Minibinder design against an Actinomycetes PIN domain protein

The target was a PIN domain-containing protein from Actinomycetes.

Target sequence: MAPEVFLDASLFMGMHSTDPSLRAAATAFFAAHLERPVVMTYEEVGRCDDYVWRFPREVQDAYYPFMDVLHSLMPIRRRAYDADVLAALPGLPSQAEELRPRDRLLLASVVAAGGELVTLNPRLTALTGLGLPVRTPGPAADRGIFPADLDKLYEQSLVLEADHAEL

Starting binder sequence: MKKKESKDEIREFLEEHLEERKRELDRRRKHRKDRGEDDDDEDDEEIEEFFEQLIEALEKLLE

Folding the sequences together gives this model.
């Protein structure tokens, strides 16, 4: 309720995961949050695209209609890195110093905002026991229900198969 | 026992990250050019704008 919910690229790409359980969990999360405010850093928005550009043009053409409509429906606020992020970096546990730079900056952004990160990034979920505001979307038996037009685009986008951990 | 990072170490980390992002933007532009795509691909343009905004934000943070 009070904490802003941050999403990262791994959660978005989780909807295309080859692991059916992760795919269902990610997709259920997005189906439940189509109209709920969420936050992404600009770097995480670009991170999805870096991954998707590895695929053939035909796969990209099937992926982007879904993602474009999803982004038009969801109230995603984009957040730039700022001085509060810099101020948060020294307060992170020393284990965060081993993170890749963009994972570390994401975590610092979440902490600086007093927010909560929902992620499928195993490098970040490994830090959950350190009191950091990081969680997974949780298990889901079913992927949930997108509106019909969005659901059609989602089904067409599934030609893209992702390993969300590679991001 | 590991010591807490100094302000200089954090600044160096940010400067190195900024330089890597600049190189990545250049690689993305080259990749798009190598695929023969022009500048009016709206998806690619939106992505490049967000990536350029990320670089701008990091440069502002380092000032």
């Amino acid at each position: 309720m009070a904490p802003e919910v941050f999403l990262d690229a791994s959660l978005f790409m989780g909807m295309h995961s080859t692991d059916p359980s992760l795919r269902a969990a990610a997709t259920a999360f997005f189906a439940a949050h189509l109209e709920r405010p969420v936050v992404m850093t600009y770097e995480e928005v670009g991170r999805c695209d870096d991954y998707v550009w590895r695929f053939p043009r035909e796969v990209q053409d099937a992926y982007y209609p879904f993602m474009d409509v999803l982004h038009s429906l969801m109230p995603i606020r984009r957040r730039a890195y700022d001085a509060d992020v810099l101020a948060a970096l020294p307060g992170l546990p020393s284990q965060a110093e081993e993170l890749r730079p963009r994972d570390r900056l994401l975590l610092a952004s979440v902490v600086a905002a007093g927010g909560e990160l929902v992620t499928l990034n195993p490098r970040l979920t490994a830090l959950t026991g350190l009191g950091l505001p990081v969680r997974t979307p949780g298990p889901a038996a079913d992927r949930g229900i997108f509106p019909a037009d969005l659901d059609k685009l989602y089904e067409q986008s599934l030609v893209l198969e992702a390993d969300h951990a590679e991001l | 026992m590991k010591k807490k990072e100094s302000k200089d170490e954090i600044r160096e980390f940010l400067e190195e990250h900024l330089e890597e992002r600049k190189r990545e933007l250049d690689r993305r532009r080259k990749h798009r050019k190598d695929r023969g795509e022009d500048d009016d691909d709206e998806d690619d343009e939106e992505i490049e704008e967000f990536f350029e905004q990320l670089i701008e934000a990091l440069e502002k943070l380092l000032e």

All structures and outcomes here were predicted by computation, and none was checked by experiment.

Candidate 1. H17R and L61R were made in the starting design, the initial reference. The binder's His17, in helix 1, had hydrogen-bonded to target Glu43, and its Leu61, in helix 2, had rested on target Asp82 and Leu86. The result was a predicted loss, and the edits were dropped. No reliable bound arrangement emerged, so contacts could not explain why.

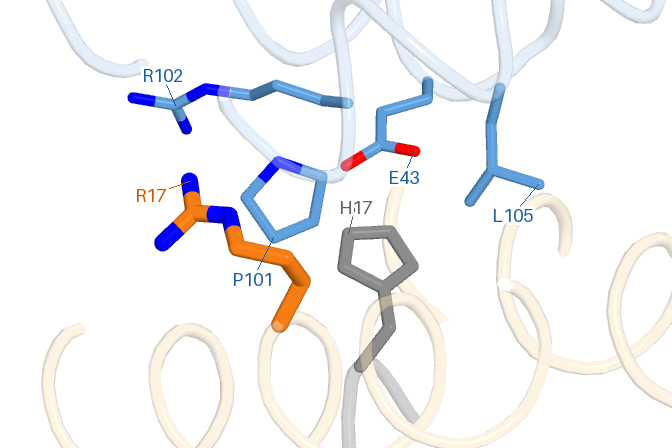
H17R overlaid on the reference pose, with the old side chain gray, the new one orange and target Glu43, Pro101, Arg102 and Leu105 blue. Dashes in these pictures mark polar contacts in a single prediction; a bond that most other predictions lack is treated as absent in the text.

Candidate 2. K2F, H17F and D43A replaced a loop lysine without a steady partner, the histidine bonded to target Glu43, and a helix 2 aspartate near the like charge of target Asp68. They were predicted to weaken binding and were discarded. The binder could not be placed with confidence, leaving the cause unknown.

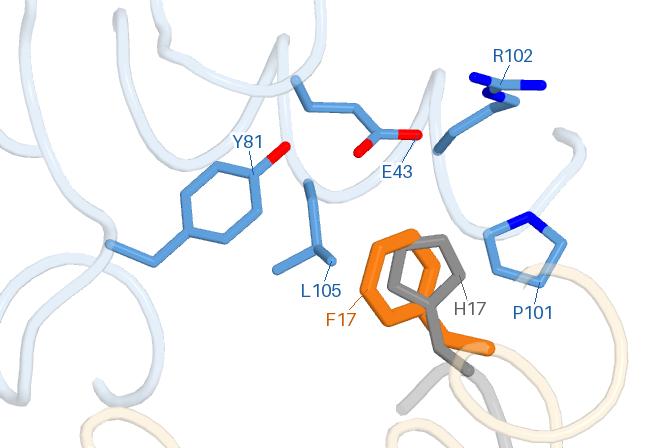
H17F with target Glu43, Tyr81, Pro101 and Leu105.

Candidate 3. E24D and R35S in helix 1 came with I47V in helix 2. The binder's Glu24 had grazed target Asp50, its Arg35 had no steady partner, and its Ile47 had leaned on target Trp53. Predicted binding was about level, and the reference stayed. In a shifted pose, binder Asp24 lay near the like-charged target Asp50, while Ser35 and Val47 held no steady contact. New packing of binder Glu9 on target Pro101 and binder Leu54 on target Tyr42 may have compensated.

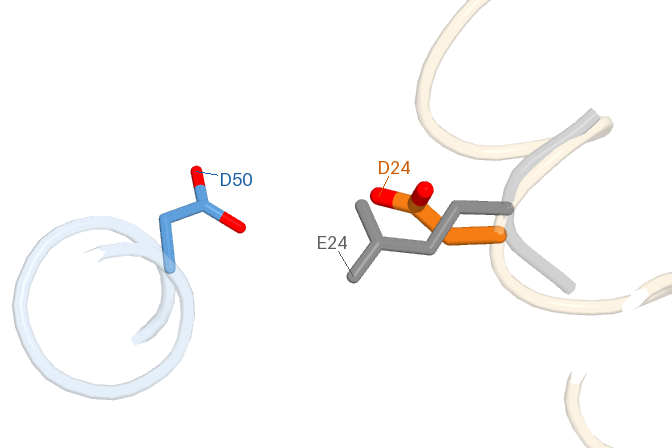
E24D beside target Asp50, with the reference overlaid on the new pose.

Candidate 4. K2D, R28K and R35E were combined. Of the old residues, only Arg28 in helix 1 had a steady contact, against target Trp53. A predicted loss followed, and none was kept. The model gave no dependable pose, so the change at binder position 28 could not be separated from the added negative charge.

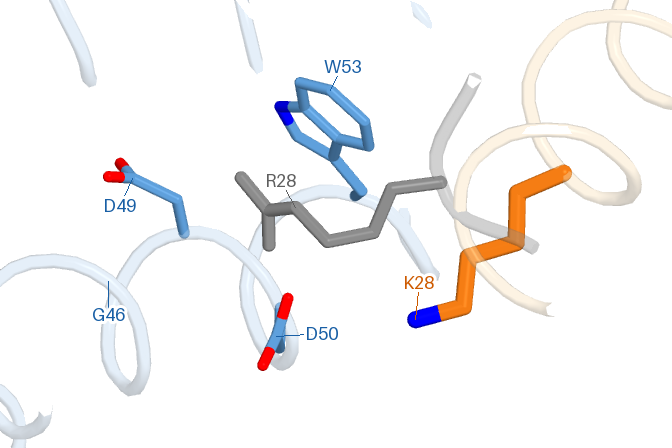
R28K overlaid on the reference pose, near target Asp49, Asp50 and Trp53.

Candidate 5. E5M changed a loop glutamate with no steady partner, and L61I changed the leucine lying against target Asp82 and Leu86. Binding was predicted to weaken, so the reference stood. Isoleucine branches closer to the backbone than leucine and suits helices less well, but with the pose uncertain, that explanation remained a guess.

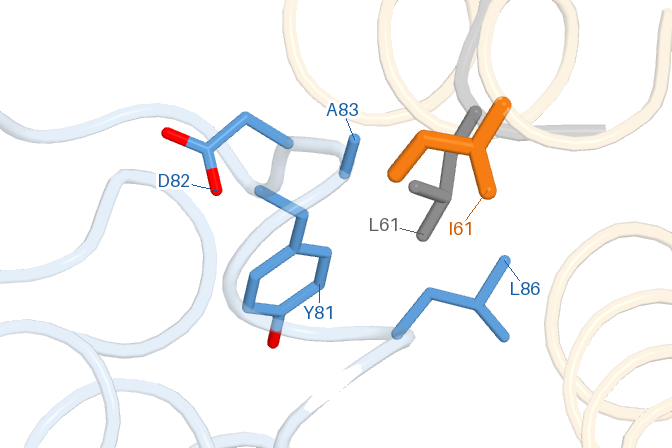
L61I overlaid on the reference pose, near target Asp82 and Leu86.

Candidate 6. E24W replaced the glutamate grazing target Asp50, and F50Y added a hydroxyl to a helix 2 ring seated against target Tyr42, Val45 and Arg78. The prediction hardly moved, and neither edit was retained. Binder Trp24 met target Asp49 and binder Glu9 met target Pro101, but the new Tyr50 only brushed target Tyr42. Packing gained and lost may have balanced.

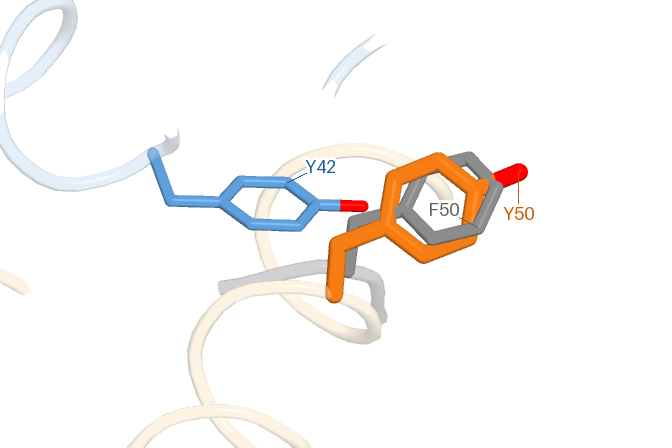
F50Y beside target Tyr42, with the reference overlaid on the new pose.

Candidate 7. H17Q was paired with F50Y, replacing the histidine bonded to target Glu43 and the phenylalanine against target Tyr42, Val45 and Arg78. This gave a predicted gain and became the reference. The pose shifted: binder Gln17 lay on target Leu105, while binder Tyr50 packed against target Tyr42, Glu43 and Ala80 and hydrogen-bonded to that glutamate. Binder His31 gained hydrogen bonds to target Trp53 and Gln60, though packing by binder Ile10 and Leu61 diminished. Given candidate 6, any benefit from the hydroxyl probably depended on the accompanying edit and pose.

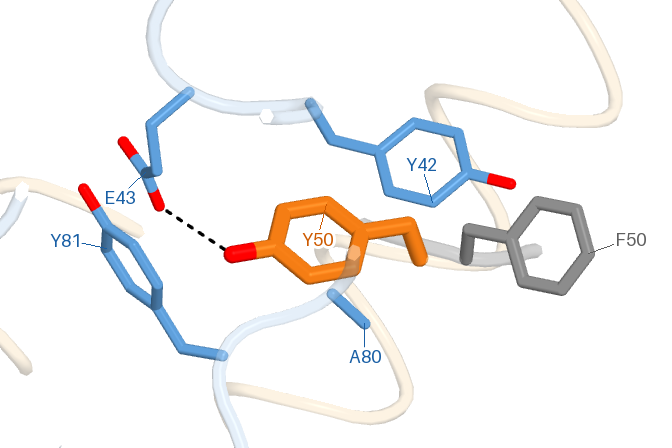
F50Y among target Tyr42, Glu43, Ala80 and Tyr81, with the reference overlaid on the new pose.

Candidate 8. K3G, in the N-terminal loop, and D44Q, in helix 2, altered residues without steady target contacts. The pair was predicted to strengthen binding and was carried forward. Binder Gly3 skimmed target Glu97, and binder Gln44 hydrogen-bonded to target Asp49. The binder's Arg28 also settled against that aspartate, and its Arg35 bonded to target Gln60, while its His31 lost the bond to target Trp53. A neutral hydrogen-bond donor plausibly suited this acidic patch better than another carboxylate.

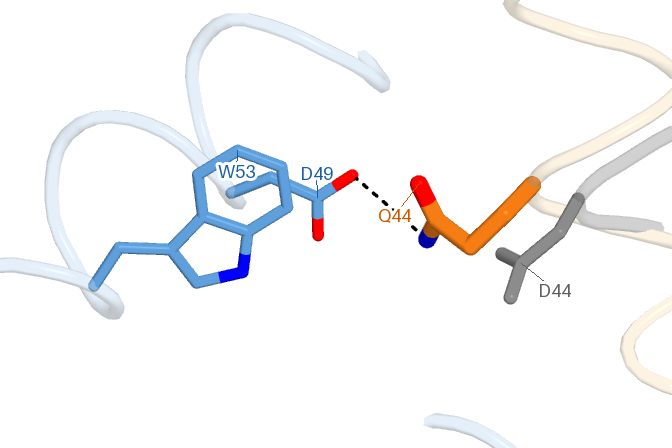
D44Q with target Asp49 and Trp53.

Candidate 9. Q17F, D39Y and I47L came together. The binder's Gln17 had rested on target Leu105, its loop residue Asp39 had no steady partner, and its Ile47 had only brushed target Tyr42, Val45, Asp49 and Arg78. A predicted gain made this the reference. Binder Phe17 packed against target Tyr81 and Leu105, and binder Leu47 against target Tyr42 and Val45, while the new Tyr39 stayed unengaged. Fuller hydrophobic packing was the likely reason. Phe17 had also appeared in candidate 2, so its value may have depended on the surrounding sequence.

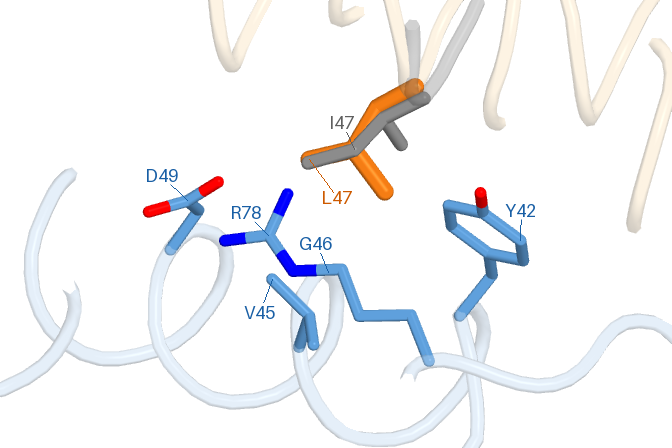
I47L with target Tyr42, Val45, Asp49 and Arg78.

Candidate 10. R21S and Y50F both altered partners of target Glu43. Binder Arg21, in helix 1, had packed and formed a salt bridge with it, despite nearby target Arg102, and binder Tyr50 had hydrogen-bonded to it. The predicted loss was large, and both edits were rejected. Ser21 made no steady contact, and Phe50 lay against target Tyr42, Ala80 and Tyr81 without the hydrogen bond. Stripping polar partners from target Glu43 probably hurt, especially as binder Glu20 now brought a like charge close.

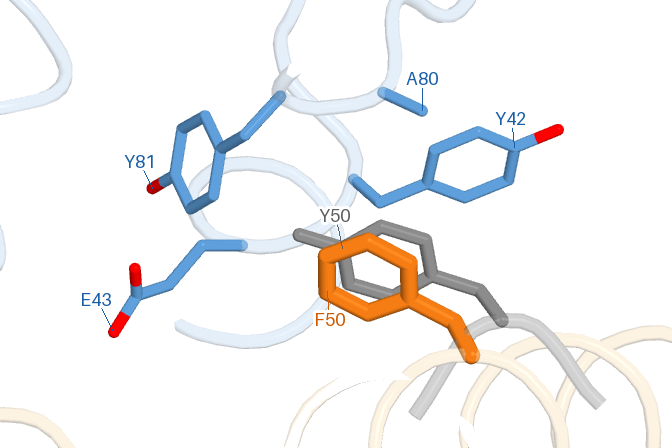
Y50F with target Tyr42, Glu43, Ala80 and Tyr81.

Candidate 11. The edits were G3K, E24M and R28K. In the reference, binder Gly3 shared a backbone hydrogen bond with target Pro90, and binder Glu24 formed a salt bridge with target Arg102. Binder Arg28 paired with target Asp49 and Asp50, lay against target Trp53 and bonded to the backbone of target Gly46. Binding was predicted to weaken sharply, and the reference held. No trustworthy pose was found. Since R28K also featured in candidate 4, lysine may have been a poor substitute for arginine's flat, hydrogen-bonding head, though neither candidate isolated it.

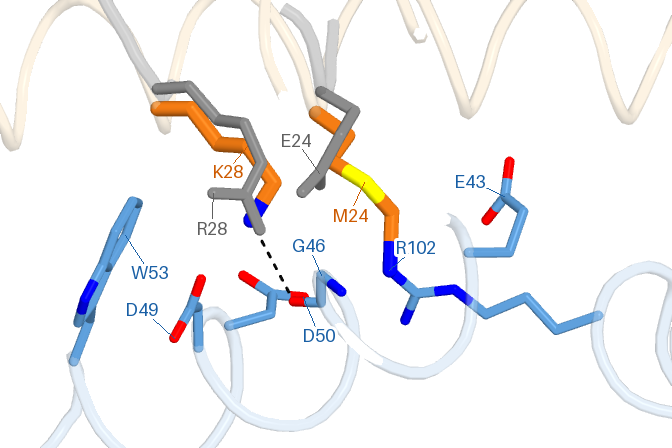
R28K and E24M with target Gly46, Asp49, Asp50, Trp53 and Arg102.

Candidate 12. L14N and E24D both fell in helix 1, where Leu14 had lightly touched target Leu86 and Leu89, and Glu24 had paired with target Arg102. They produced a large predicted loss and were dropped. Binder Asn14 only grazed target Leu89, and binder Asp24 lost the salt bridge while remaining near target Asp50. E24D had been tolerated in candidate 3, when there was no such bridge to lose. Either its shorter reach or a polar asparagine beside leucines could have been responsible.

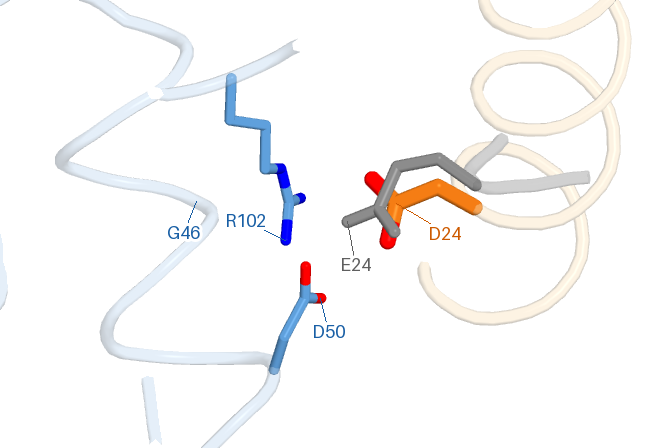
E24D with target Gly46, Asp50 and Arg102.

Candidate 13. E5D and I10K changed the binder's N-terminal region. Its Glu5 had lain against target Glu97 and formed a salt bridge with target Arg104, and its Ile10, in helix 1, had rested on target Pro90. A predicted loss left the reference in place. Neither new residue held a steady contact, and binder Arg27 came near the like-charged target Arg102. The shorter acid probably could not reach, and lysine likely offered a poorer nonpolar surface.

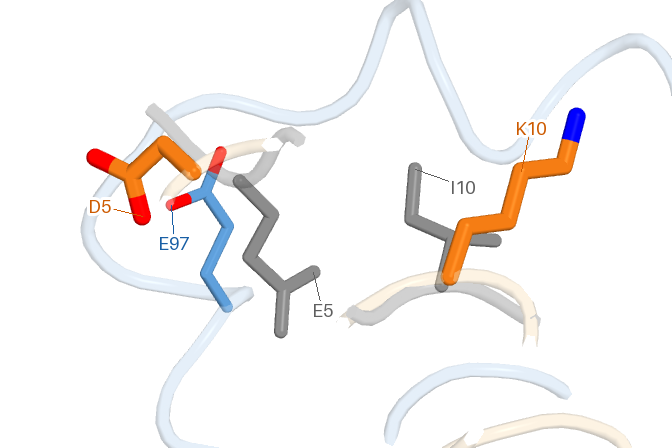
E5D and I10K with target Glu97, the reference overlaid on the new pose.

Candidate 14. D40M, in the loop between the helices, joined D43V and F51Y in helix 2. The binder's Asp40 had no steady partner, its Asp43 had paired with target Arg78 while close to target Asp68, and its Phe51 had touched target Glu43. The set was predicted to strengthen binding and became the reference. Met40 nestled against target Tyr64, Met67, Asp68 and His71, Val43 lay on target Arg78, and Tyr51 kept the old contact. Binder Tyr39 now reached target Tyr64, Pro65 and Asp68. Trading acids for nonpolar side chains probably let the loop settle onto this patch.

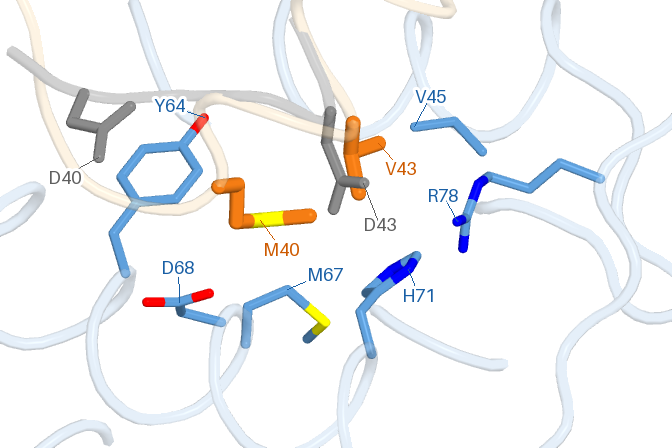
D40M and D43V with target Tyr64, Met67, Asp68, His71 and Arg78, the reference overlaid on the new pose.

Candidate 15. The edits were F13Y, L47K and L61N. Binder Phe13, in helix 1, had sat among target Leu89, Pro101, Arg104 and Leu105. Binder Leu47 had packed against target Tyr42 and Val45, and binder Leu61 had skimmed target Leu86. A large predicted loss ruled the set out. Added polarity at hydrophobic contacts was a plausible cause, but the pose was too uncertain to show it.

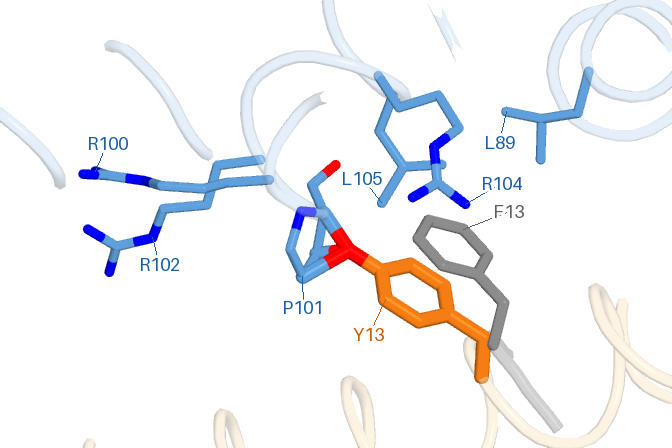
F13Y with target Leu89, Pro101, Arg104 and Leu105.

Candidate 16. K2G, I10Y and A57L replaced a lysine paired with target Glu98, the isoleucine on target Pro90, and a helix 2 alanine without a steady partner. Predicted binding was essentially unchanged, and the edits were not adopted. Binder Tyr10 covered target Leu89 and Pro90 and bonded to the backbone of target Leu86, while binder Leu57 met target Asp82, Ala83 and Leu86. These additions may have been offset by losing the salt bridge and some packing on target Tyr81 and Asp68.

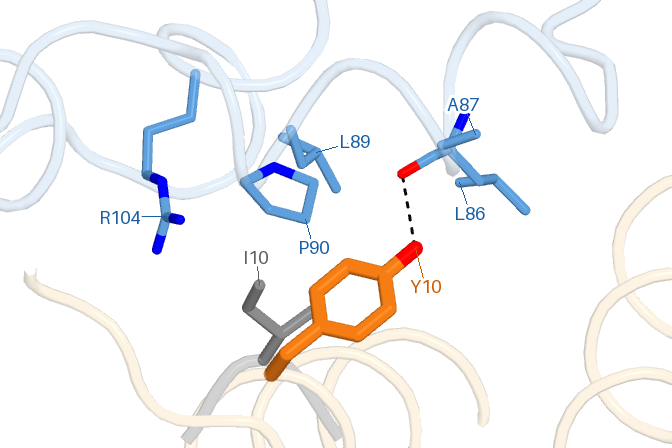
I10Y with target Leu86, Leu89 and Pro90.

Candidate 17. E24Y and H31I changed the glutamate between target Arg102 and Asp50 and a helix 1 histidine resting on target Trp53. Neither a gain nor a loss was predicted, and the reference remained. Binder Tyr24 hydrogen-bonded to both target Asp50 and Arg102, perhaps making up for the salt bridge, and binder Ile31 kept the tryptophan contact. Binder Arg35 left target Arg57 and Asp61 for Trp53.

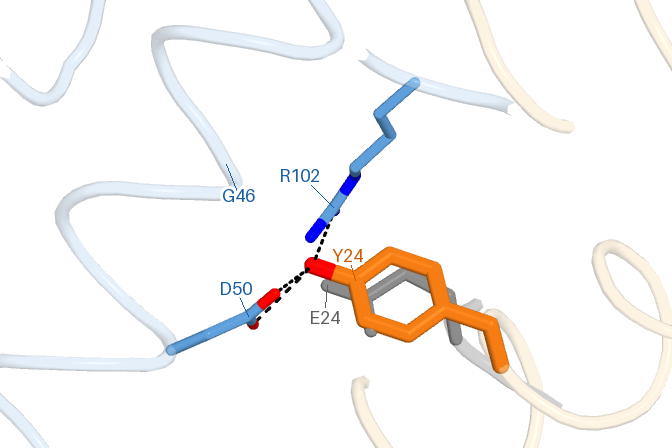
E24Y with target Gly46, Asp50 and Arg102.

The best design overall was candidate 14, a large predicted gain over the start. It carried K3G, H17F (by way of glutamine), D39Y, D40M, D43V, D44Q, I47L, F50Y and F51Y.

Final binder sequence: MKGKESKDEIREFLEEFLEERKRELDRRRKHRKDRGEDYMDEVQEELEEYYEQLIEALEKLLE

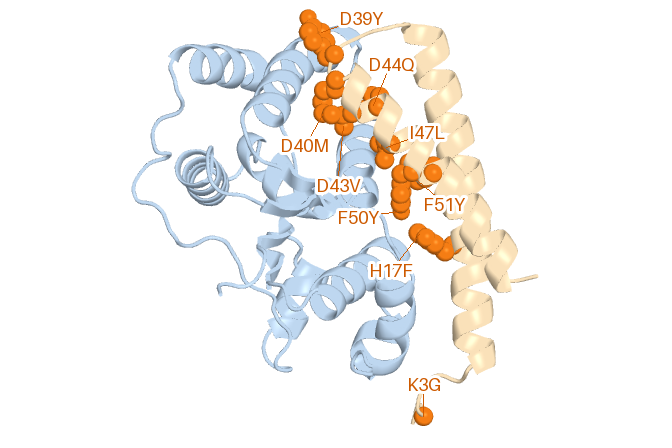
The final complex, with the target pale blue, the binder pale orange and side chains that differ from the start as orange spheres.

Because edits always came in groups, preferences at single positions remained inferences. The predictions favored hydrophobic packing along both binder helices: Ile10 on target Pro90, Phe13 and Phe17 around target Leu105, and Leu47 on target Tyr42 and Val45. They also favored uncharged side chains around the connecting loop, with binder Tyr39 and Met40 covering the target's Tyr64 patch and binder Val43 against target Arg78.

The target's acidic residues were best served by hydrogen-bond donors and arginines: binder Arg21 and Tyr50 for target Glu43, and binder Arg28 and Gln44 for target Asp49. Binder Glu5 and Glu24 had the reach for target Arg104 and Arg102, respectively. Tyrosine at binder position 10 or 24 and isoleucine at 31 were tolerated, but extra contacts alone did not ensure a predicted gain.

The predictions argued against placing acids near target Asp49 and Asp68, removing the polar partners of target Glu43, and shortening side chains in established salt bridges. They also disfavored the candidates that put lysine at binder position 28, added strongly polar side chains at 10, 14 or 47, or replaced binder Leu61, although the contacts did not explain that last pattern.